# Point mutations in a nanobody against lactoylglutathione lyase

The target, lactoylglutathione lyase: MINKIHKIGIVTDNIEDAVDFYTQKLGLKVTERFSNEGDEDYVFLDAGGIILELMPQRTMGVAPGVHHISFKVDNLGIATQRLREQGVSITKEPIDVGGDTGISLSFFEGPNNLNLQLYSREERTT

The starting nanobody, numbered sequentially rather than by an antibody scheme: DVQLQASGGGSVQAGGSLRLSCVASQNLPYDAVLGWYRQVPGSQRERVALIYERLTSYAGSVEGRFTISRDNAKNSIYLQMNNLKPEDSAVYYCRAWDRKDYWGQGTQVTVSS

A model of the two together, with the target as the first chain:
Amino acid sequence: MINKIHKIGIVTDNIEDAVDFYTQKLGLKVTERFSNEGDEDYVFLDAGGIILELMPQRTMGVAPGVHHISFKVDNLGIATQRLREQGVSITKEPIDVGGDTGISLSFFEGPNNLNLQLYSREERTT
Amino acid sequence: DVQLQASGGGSVQAGGSLRLSCVASQNLPYDAVLGWYRQVPGSQRERVALIYERLTSYAGSVEGRFTISRDNAKNSIYLQMNNLKPEDSAVYYCRAWDRKDYWGQGTQVTVSS
Repeated sequence: MINKIHKIGIVTDNIEDAVDFYTQKLGLKVTERFSNEGDEDYVFLDAGGIILELMPQRTMGVAPGVHHISFKVDNLGIATQRLREQGVSITKEPIDVGGDTGISLSFFEGPNNLNLQLYSREERTT
Repeated sequence: DVQLQASGGGSVQAGGSLRLSCVASQNLPYDAVLGWYRQVPGSQRERVALIYERLTSYAGSVEGRFTISRDNAKNSIYLQMNNLKPEDSAVYYCRAWDRKDYWGQGTQVTVSS
């Protein structure tokens, strides 16, 4: 069911200090930056094919630390249904959030209320 | 509980523009899924646009004409509607879901030919 970890979201109280650490000390590369109007950046880094997402504490409103883990699956609907049948708490049902990119997500709760996601991306036919 | 207040609807001629707003009574987390839906009497409510983090998606009938956005400082979700057509006439509802599912009361958009 799970192919690999897709992304780990990390809340930090200082985005640019964290970026400096991961790029300068660990040699990772920034692949994308994003912000809403007036907000600090969210920063995405490549870690051997896994995304590290640095998330600003000020916007997230939670304590710094690992916030969520996203798992890649081949079929989101099937994987979500299997989790539901096993009694896993599905917090957000499968939703297509990527439009033409084919990205779909579902959300569930792990042990100790850890935020978890299932992620899939289906290439749209042209 | 979160309450969503939709506004910005009205009557407009075909080819015109409207901007819908939806204000939440509480902060919406960045990772909430937000959207706009519309309903014509006698039909099911249909998805118009969604936004989640940096990702947006649109119904094919509105792609290129409508733009969803959010402003976290104002707890607001917007729908910019350009080049409106009579078939865009509907009640538009905003939606937010972050563990719970919340709907606005709707705002009427009427496009005359």

Nothing was measured in a lab, so every structure and outcome here is a computed prediction.

## Mutant 1: leucine 55 to tyrosine

Leucine 55 to tyrosine was evaluated for its effect on binding, and the prediction was unfavorable. In the binder's CDR2, leucine had rested against the target's Val97 and Ile103, whereas tyrosine kept only Ile103. A long ring with a polar tip probably fitted this aliphatic patch less well. The starting sequence remained the working design.

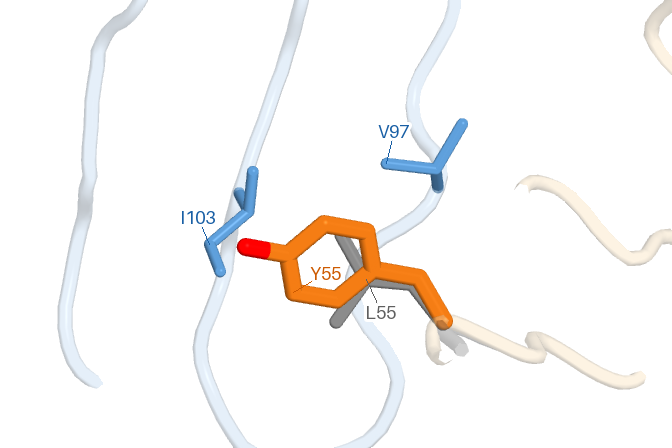
Leucine 55 to tyrosine, with the old side chain in gray, the new one in orange, and target Val97 and Ile103 in blue. Throughout, dashed lines are the polar contacts of just the one model drawn; only those that persist from model to model count as bonds in the text.

## Mutant 2: serine 57 to asparagine

Serine 57 to asparagine, compared with the working design, came out about equivalent in predicted binding. Both side chains reached from CDR2 to hydrogen-bond with the backbone of target Asp96. Asparagine also bonded to that aspartate's side chain and lay against target Asp96, Val97 and Gly99. The cost of stripping water from these polar groups may have cancelled the gain, and serine stayed.

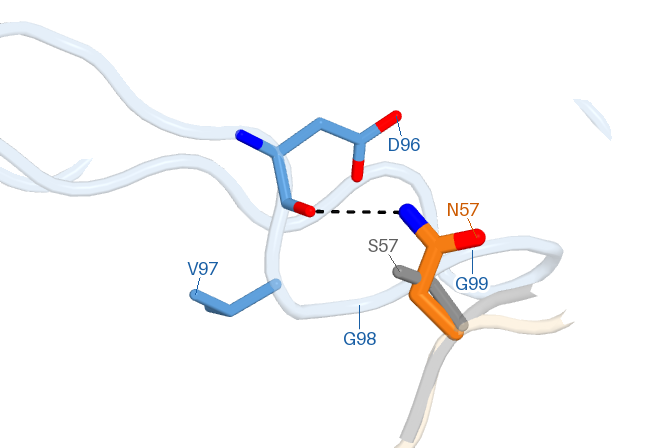
Serine 57 to asparagine beside target Asp96, Val97, Gly98 and Gly99.

## Mutant 3: tyrosine 52 to tryptophan

The predicted effect of tyrosine 52 to tryptophan was a reduction in binding. This CDR2 tyrosine did two jobs, nestling among the target's Val97, Leu105 and Phe107 while hydrogen-bonding to its Gln117. The mutant could not be placed reliably on the target, so it is only an inference that the indole was too bulky.

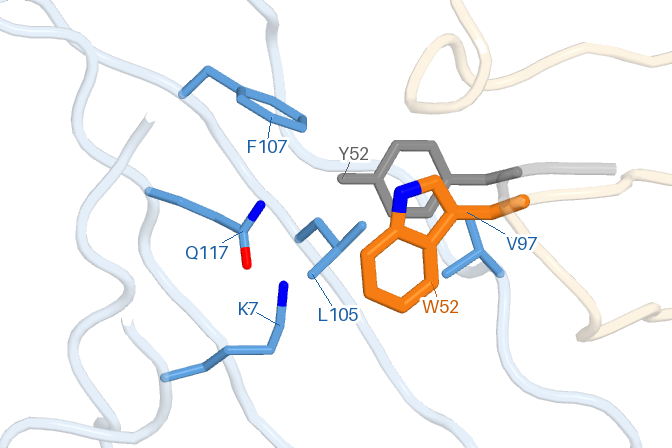
Tyrosine 52 to tryptophan among target Lys7, Val97, Leu105, Phe107 and Gln117.

## Mutant 4: tyrosine 52 to arginine

Tyrosine 52 to arginine was assessed next, and the computed call was strongly unfavorable. No dependable binding arrangement emerged. Arginine can donate hydrogen bonds, but it would bring a charge into the hydrophobic patch that had held the tyrosine ring, which was probably costly.

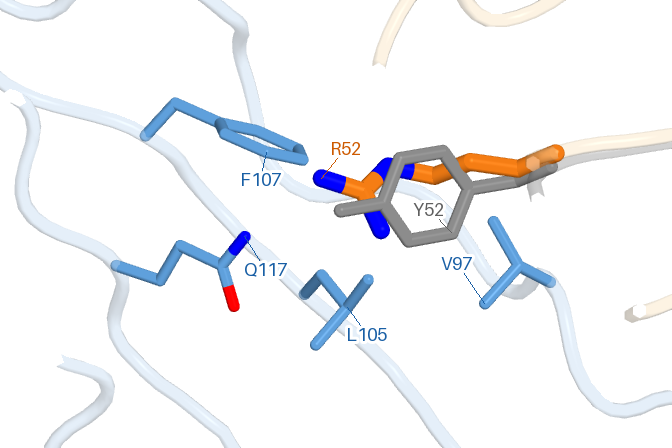
Tyrosine 52 to arginine, overlaid on the earlier design's pose, with target Val97, Leu105, Phe107 and Gln117.

## Mutant 5: threonine 56 to valine

Against the working design, threonine 56 to valine was predicted to bind worse. The CDR2 threonine only grazed target Val97, Gly98 and Gly99, and valine grazed Val97 alone. Binder Tyr30 even gained a hydrogen bond to target Glu53, so the contacts did not explain the loss. Since the two side chains have similar shapes, the hydroxyl may have helped the loop itself.

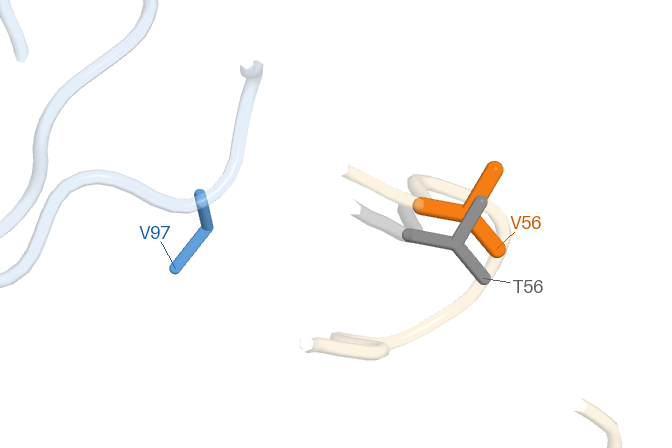
Threonine 56 to valine near target Val97.

## Mutant 6: leucine 55 to phenylalanine

The effect of leucine 55 to phenylalanine, judged against the working design, was weaker predicted binding. The modelled complex was too uncertain to show what became of leucine's contacts with target Val97 and Ile103. With both phenylalanine and tyrosine losing here, ring size or shape looked a likelier cause than the tyrosine hydroxyl.

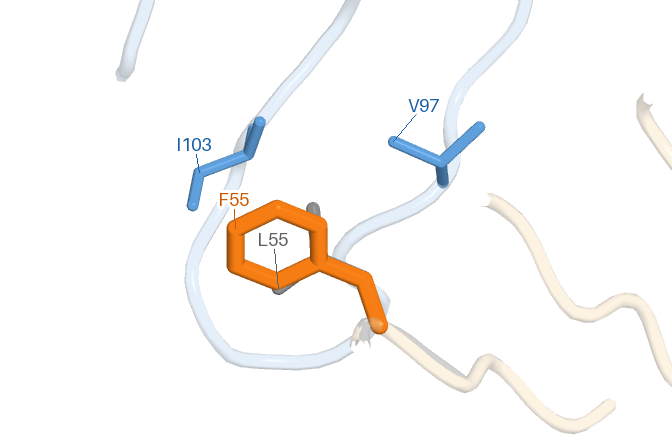
Leucine 55 to phenylalanine, overlaid on the earlier design's pose, with target Val97 and Ile103.

## Mutant 7: tyrosine 52 to serine

When tyrosine 52 to serine was evaluated, the prediction was strongly unfavorable. The binder's position on the target became uncertain. Serine kept a hydroxyl, but it was presumably too short to reach target Gln117 or cover the neighboring hydrophobic side chains.

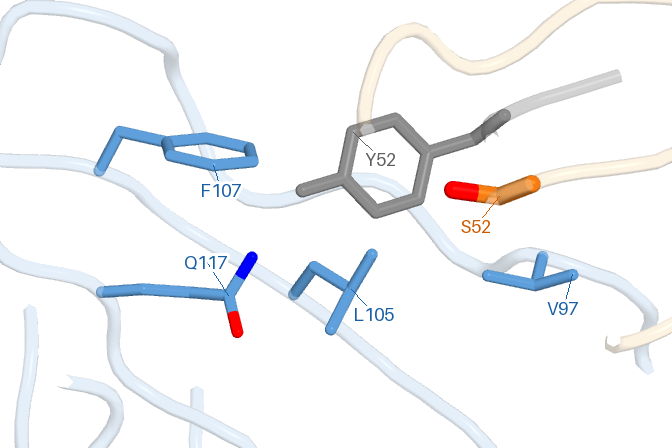
Tyrosine 52 to serine facing target Val97, Leu105, Phe107 and Gln117.

## Mutant 8: tyrosine 30 to phenylalanine

Tyrosine 30 to phenylalanine, set against the working design, came out far better in predicted binding. The CDR1 tyrosine had touched target Phe34, Tyr42 and Met60, and phenylalanine kept the two aromatic partners. Removing the hydroxyl may have let the ring settle there without burying a polar group.

Contacts also shifted elsewhere. Binder Asn27 gained a hydrogen bond to the backbone of target Thr59, and binder Val33 moved from target Ile95 to Phe107. In CDR3, Trp97 left target Ile95, Asp98 lost its salt bridge to target Lys92, and Arg95 came close to that lysine. The gain could therefore have reflected a wider reseating of the nanobody. This mutant became the working design.

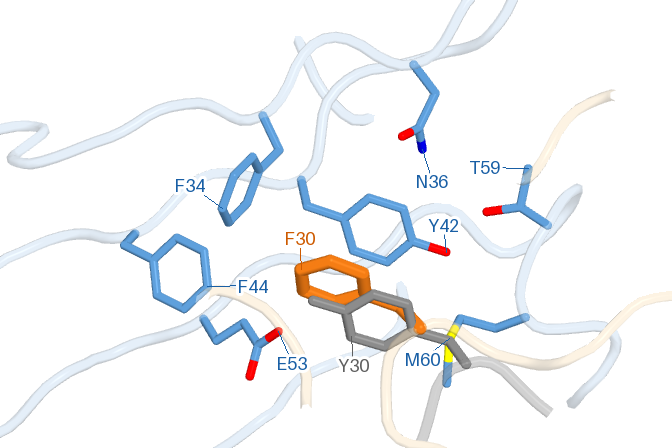
Tyrosine 30 to phenylalanine amid target residues including Phe34, Tyr42, Phe44 and Met60.

## Mutant 9: aspartate 31 to arginine

The expected effect of aspartate 31 to arginine was a large reduction in binding. The CDR1 aspartate only brushed target Met60 and His67, and the mutant gave no trustworthy complex, so contacts explained little. A longer, positive side chain may have been crowded, or repelled by the target's nearby Lys7.

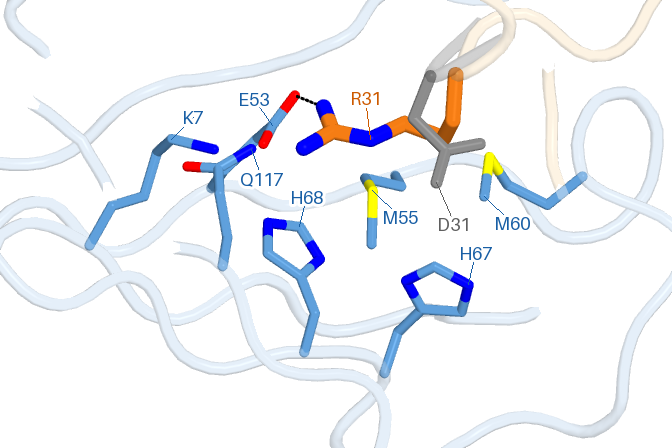
Aspartate 31 to arginine near target residues including Lys7, Met55, Met60 and His67.

## Mutant 10: proline 29 to serine

Proline 29 to serine was evaluated, and the computed verdict was strongly unfavorable. Proline had leaned on target Met60 from CDR1, while serine made no lasting contact. Binder Phe30 picked up Met60, but binder Asn27, Trp97 and Arg99 lost their respective interactions with target Thr59, Phe107 and Asn115. Proline's rigidity may have held the loop in a shape that supported the wider interface.

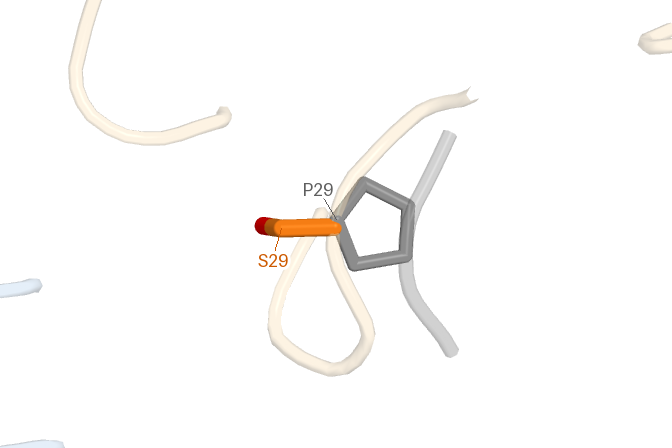
Proline 29 to serine, with the old binder overlaid on the new pose and no target residue close enough to draw.

## Mutant 11: arginine 54 to glycine

Relative to the working design, arginine 54 to glycine was predicted to bind far worse. This CDR2 arginine had formed a salt bridge with target Glu32 and lain against target Phe34 and Phe44. The mutant had no reliable placement, plausibly because glycine removed both kinds of interaction and loosened the backbone.

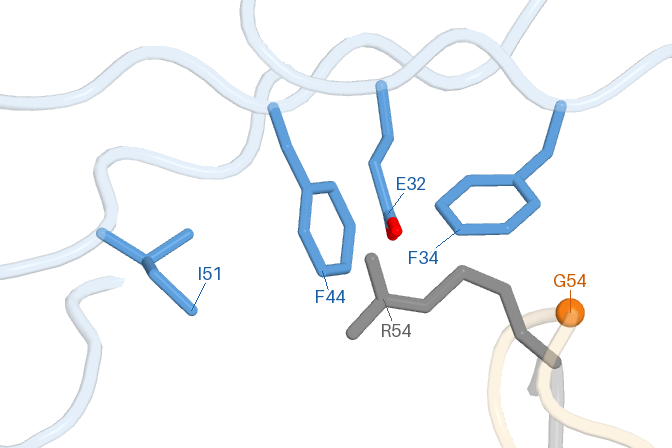
Arginine 54 to glycine beside target Glu32, Phe34, Phe44 and Ile51.

## Mutant 12: tyrosine 52 to serine, with binder Phe30 present

The effect of tyrosine 52 to serine on the updated working design was again a large drop in predicted binding. As before, no convincing complex formed in the model. The CDR1 improvement apparently could not make up for losing the ring against target Val97, Leu105 and Phe107.

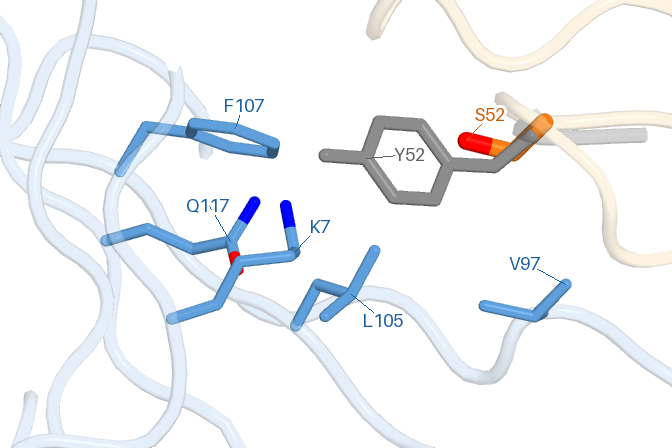
Tyrosine 52 to serine with target Lys7, Val97, Leu105, Phe107 and Gln117.

## Mutant 13: threonine 56 to leucine

Threonine 56 to leucine was assessed for binding, and the prediction was strongly unfavorable. Leucine only skimmed target Val97 and Gly98, but the neighboring binder Ser57 switched its hydrogen bond from the backbone of target Asp96 to that of Gly99. Binder Asn27 lost its bond to target Thr59, while binder Arg70 gained contact with target Asn36. Together with the valine result, this suggested that threonine mattered indirectly, perhaps by positioning CDR2.

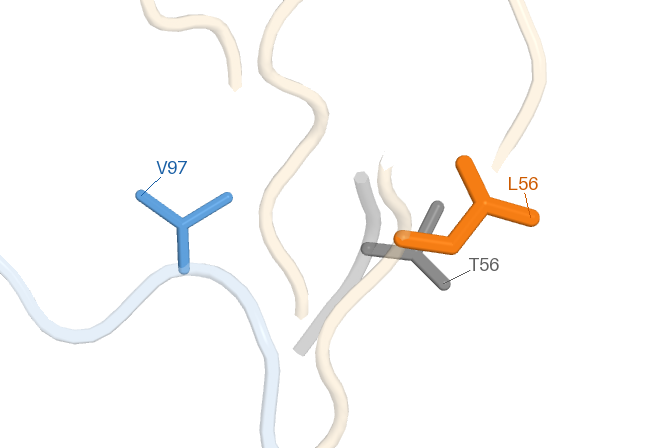
Threonine 56 to leucine near target Val97.

## Mutant 14: tyrosine 52 to glycine

Tyrosine 52 to glycine came out far worse than the working design in predicted binding. Its bound position was unresolved, and glycine had no side chain to offer the target's hydrophobic patch or Gln117. All the replacements tried here pointed toward a need for tyrosine's particular size and chemistry.

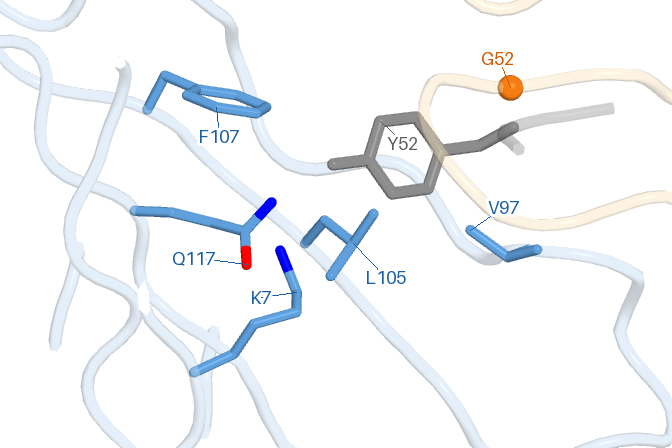
Tyrosine 52 to glycine among target Lys7, Val97, Leu105, Phe107 and Gln117.

## Mutant 15: leucine 50 to tyrosine

The modelled effect of leucine 50 to tyrosine was a large reduction in binding. This CDR2 leucine had made a simple aliphatic contact with target Ile95. The mutant's geometry was too uncertain to interpret, though there may have been no room for a rigid ring.

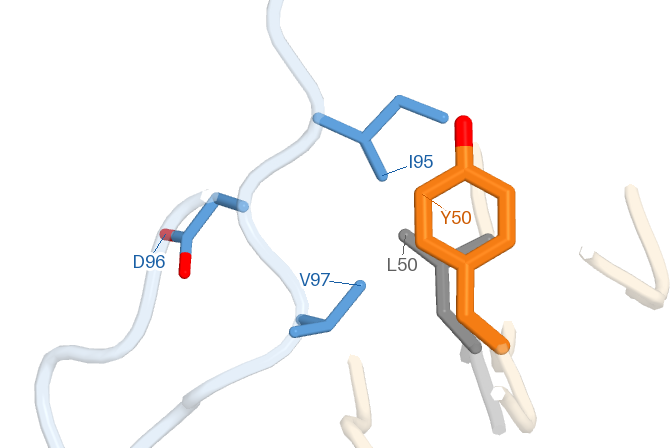
Leucine 50 to tyrosine beside target Ile95, Asp96 and Val97.

## Mutant 16: arginine 99 to leucine

Arginine 99 to leucine was evaluated, and the computed call was strongly unfavorable. From CDR3, arginine had formed a salt bridge with target Glu109 and a hydrogen bond with target Asn115. Leucine's side chain can make neither, which may be why the model found no clear way to seat the mutant.

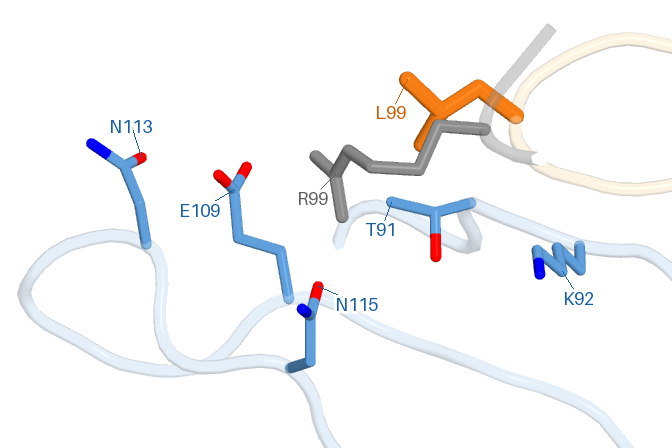
Arginine 99 to leucine with target Thr91, Lys92, Glu109, Asn113 and Asn115.

## Mutant 17: arginine 95 to asparagine

Compared with the working design, arginine 95 to asparagine was predicted to bind better. The CDR3 arginine had held a positive charge near target Lys92. Asparagine made no persistent target contact, and binder Asp101 gained a salt bridge with that lysine. Removing the repulsion probably made this pairing easier, and the mutation was kept.

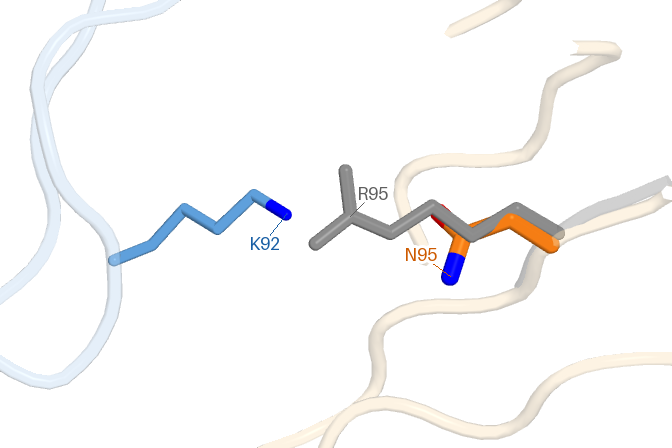
Arginine 95 to asparagine near target Lys92.

## The resulting design and what the predictions favored

The best design combined tyrosine 30 to phenylalanine with arginine 95 to asparagine. It was predicted to bind far better than the start, although confidence in its modelled interface was only moderate.

Final sequence: DVQLQASGGGSVQAGGSLRLSCVASQNLPFDAVLGWYRQVPGSQRERVALIYERLTSYAGSVEGRFTISRDNAKNSIYLQMNNLKPEDSAVYYCNAWDRKDYWGQGTQVTVSS

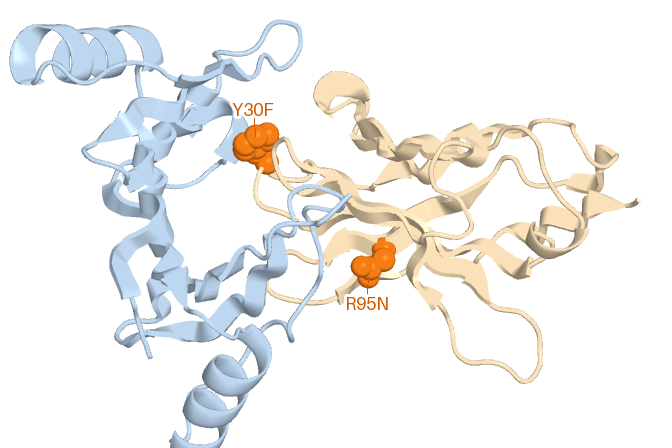
The whole final complex, with the target in pale blue, the binder in pale orange, and binder Phe30 and Asn95 as orange spheres.

The predictions favored closely fitting side chains on the target's hydrophobic surface. In CDR1, that meant phenylalanine over tyrosine at position 30, finally seated against target Phe34, Tyr42, Phe44 and Glu53, and proline at 29 against target Met60. In CDR2, it meant tyrosine at 52, spanning the target's Val97, Leu105, Phe107 and Gln117, with leucines at 50 and 55 for the aliphatic patches.

Among the binder's polar residues, the predictions favored Arg54 opposite target Glu32, Arg99 within reach of target Asn115, and neutral Asn95, which left binder Asp101 paired with target Lys92. They also favored keeping binder Asp31 and Thr56, although both had only light contacts when mutated.

They argued against aromatic rings at binder positions 50 and 55, every tested replacement for Tyr52, and a positive charge beside the target's Lys92. Extra contacts alone, as at binder position 57, brought no predicted benefit.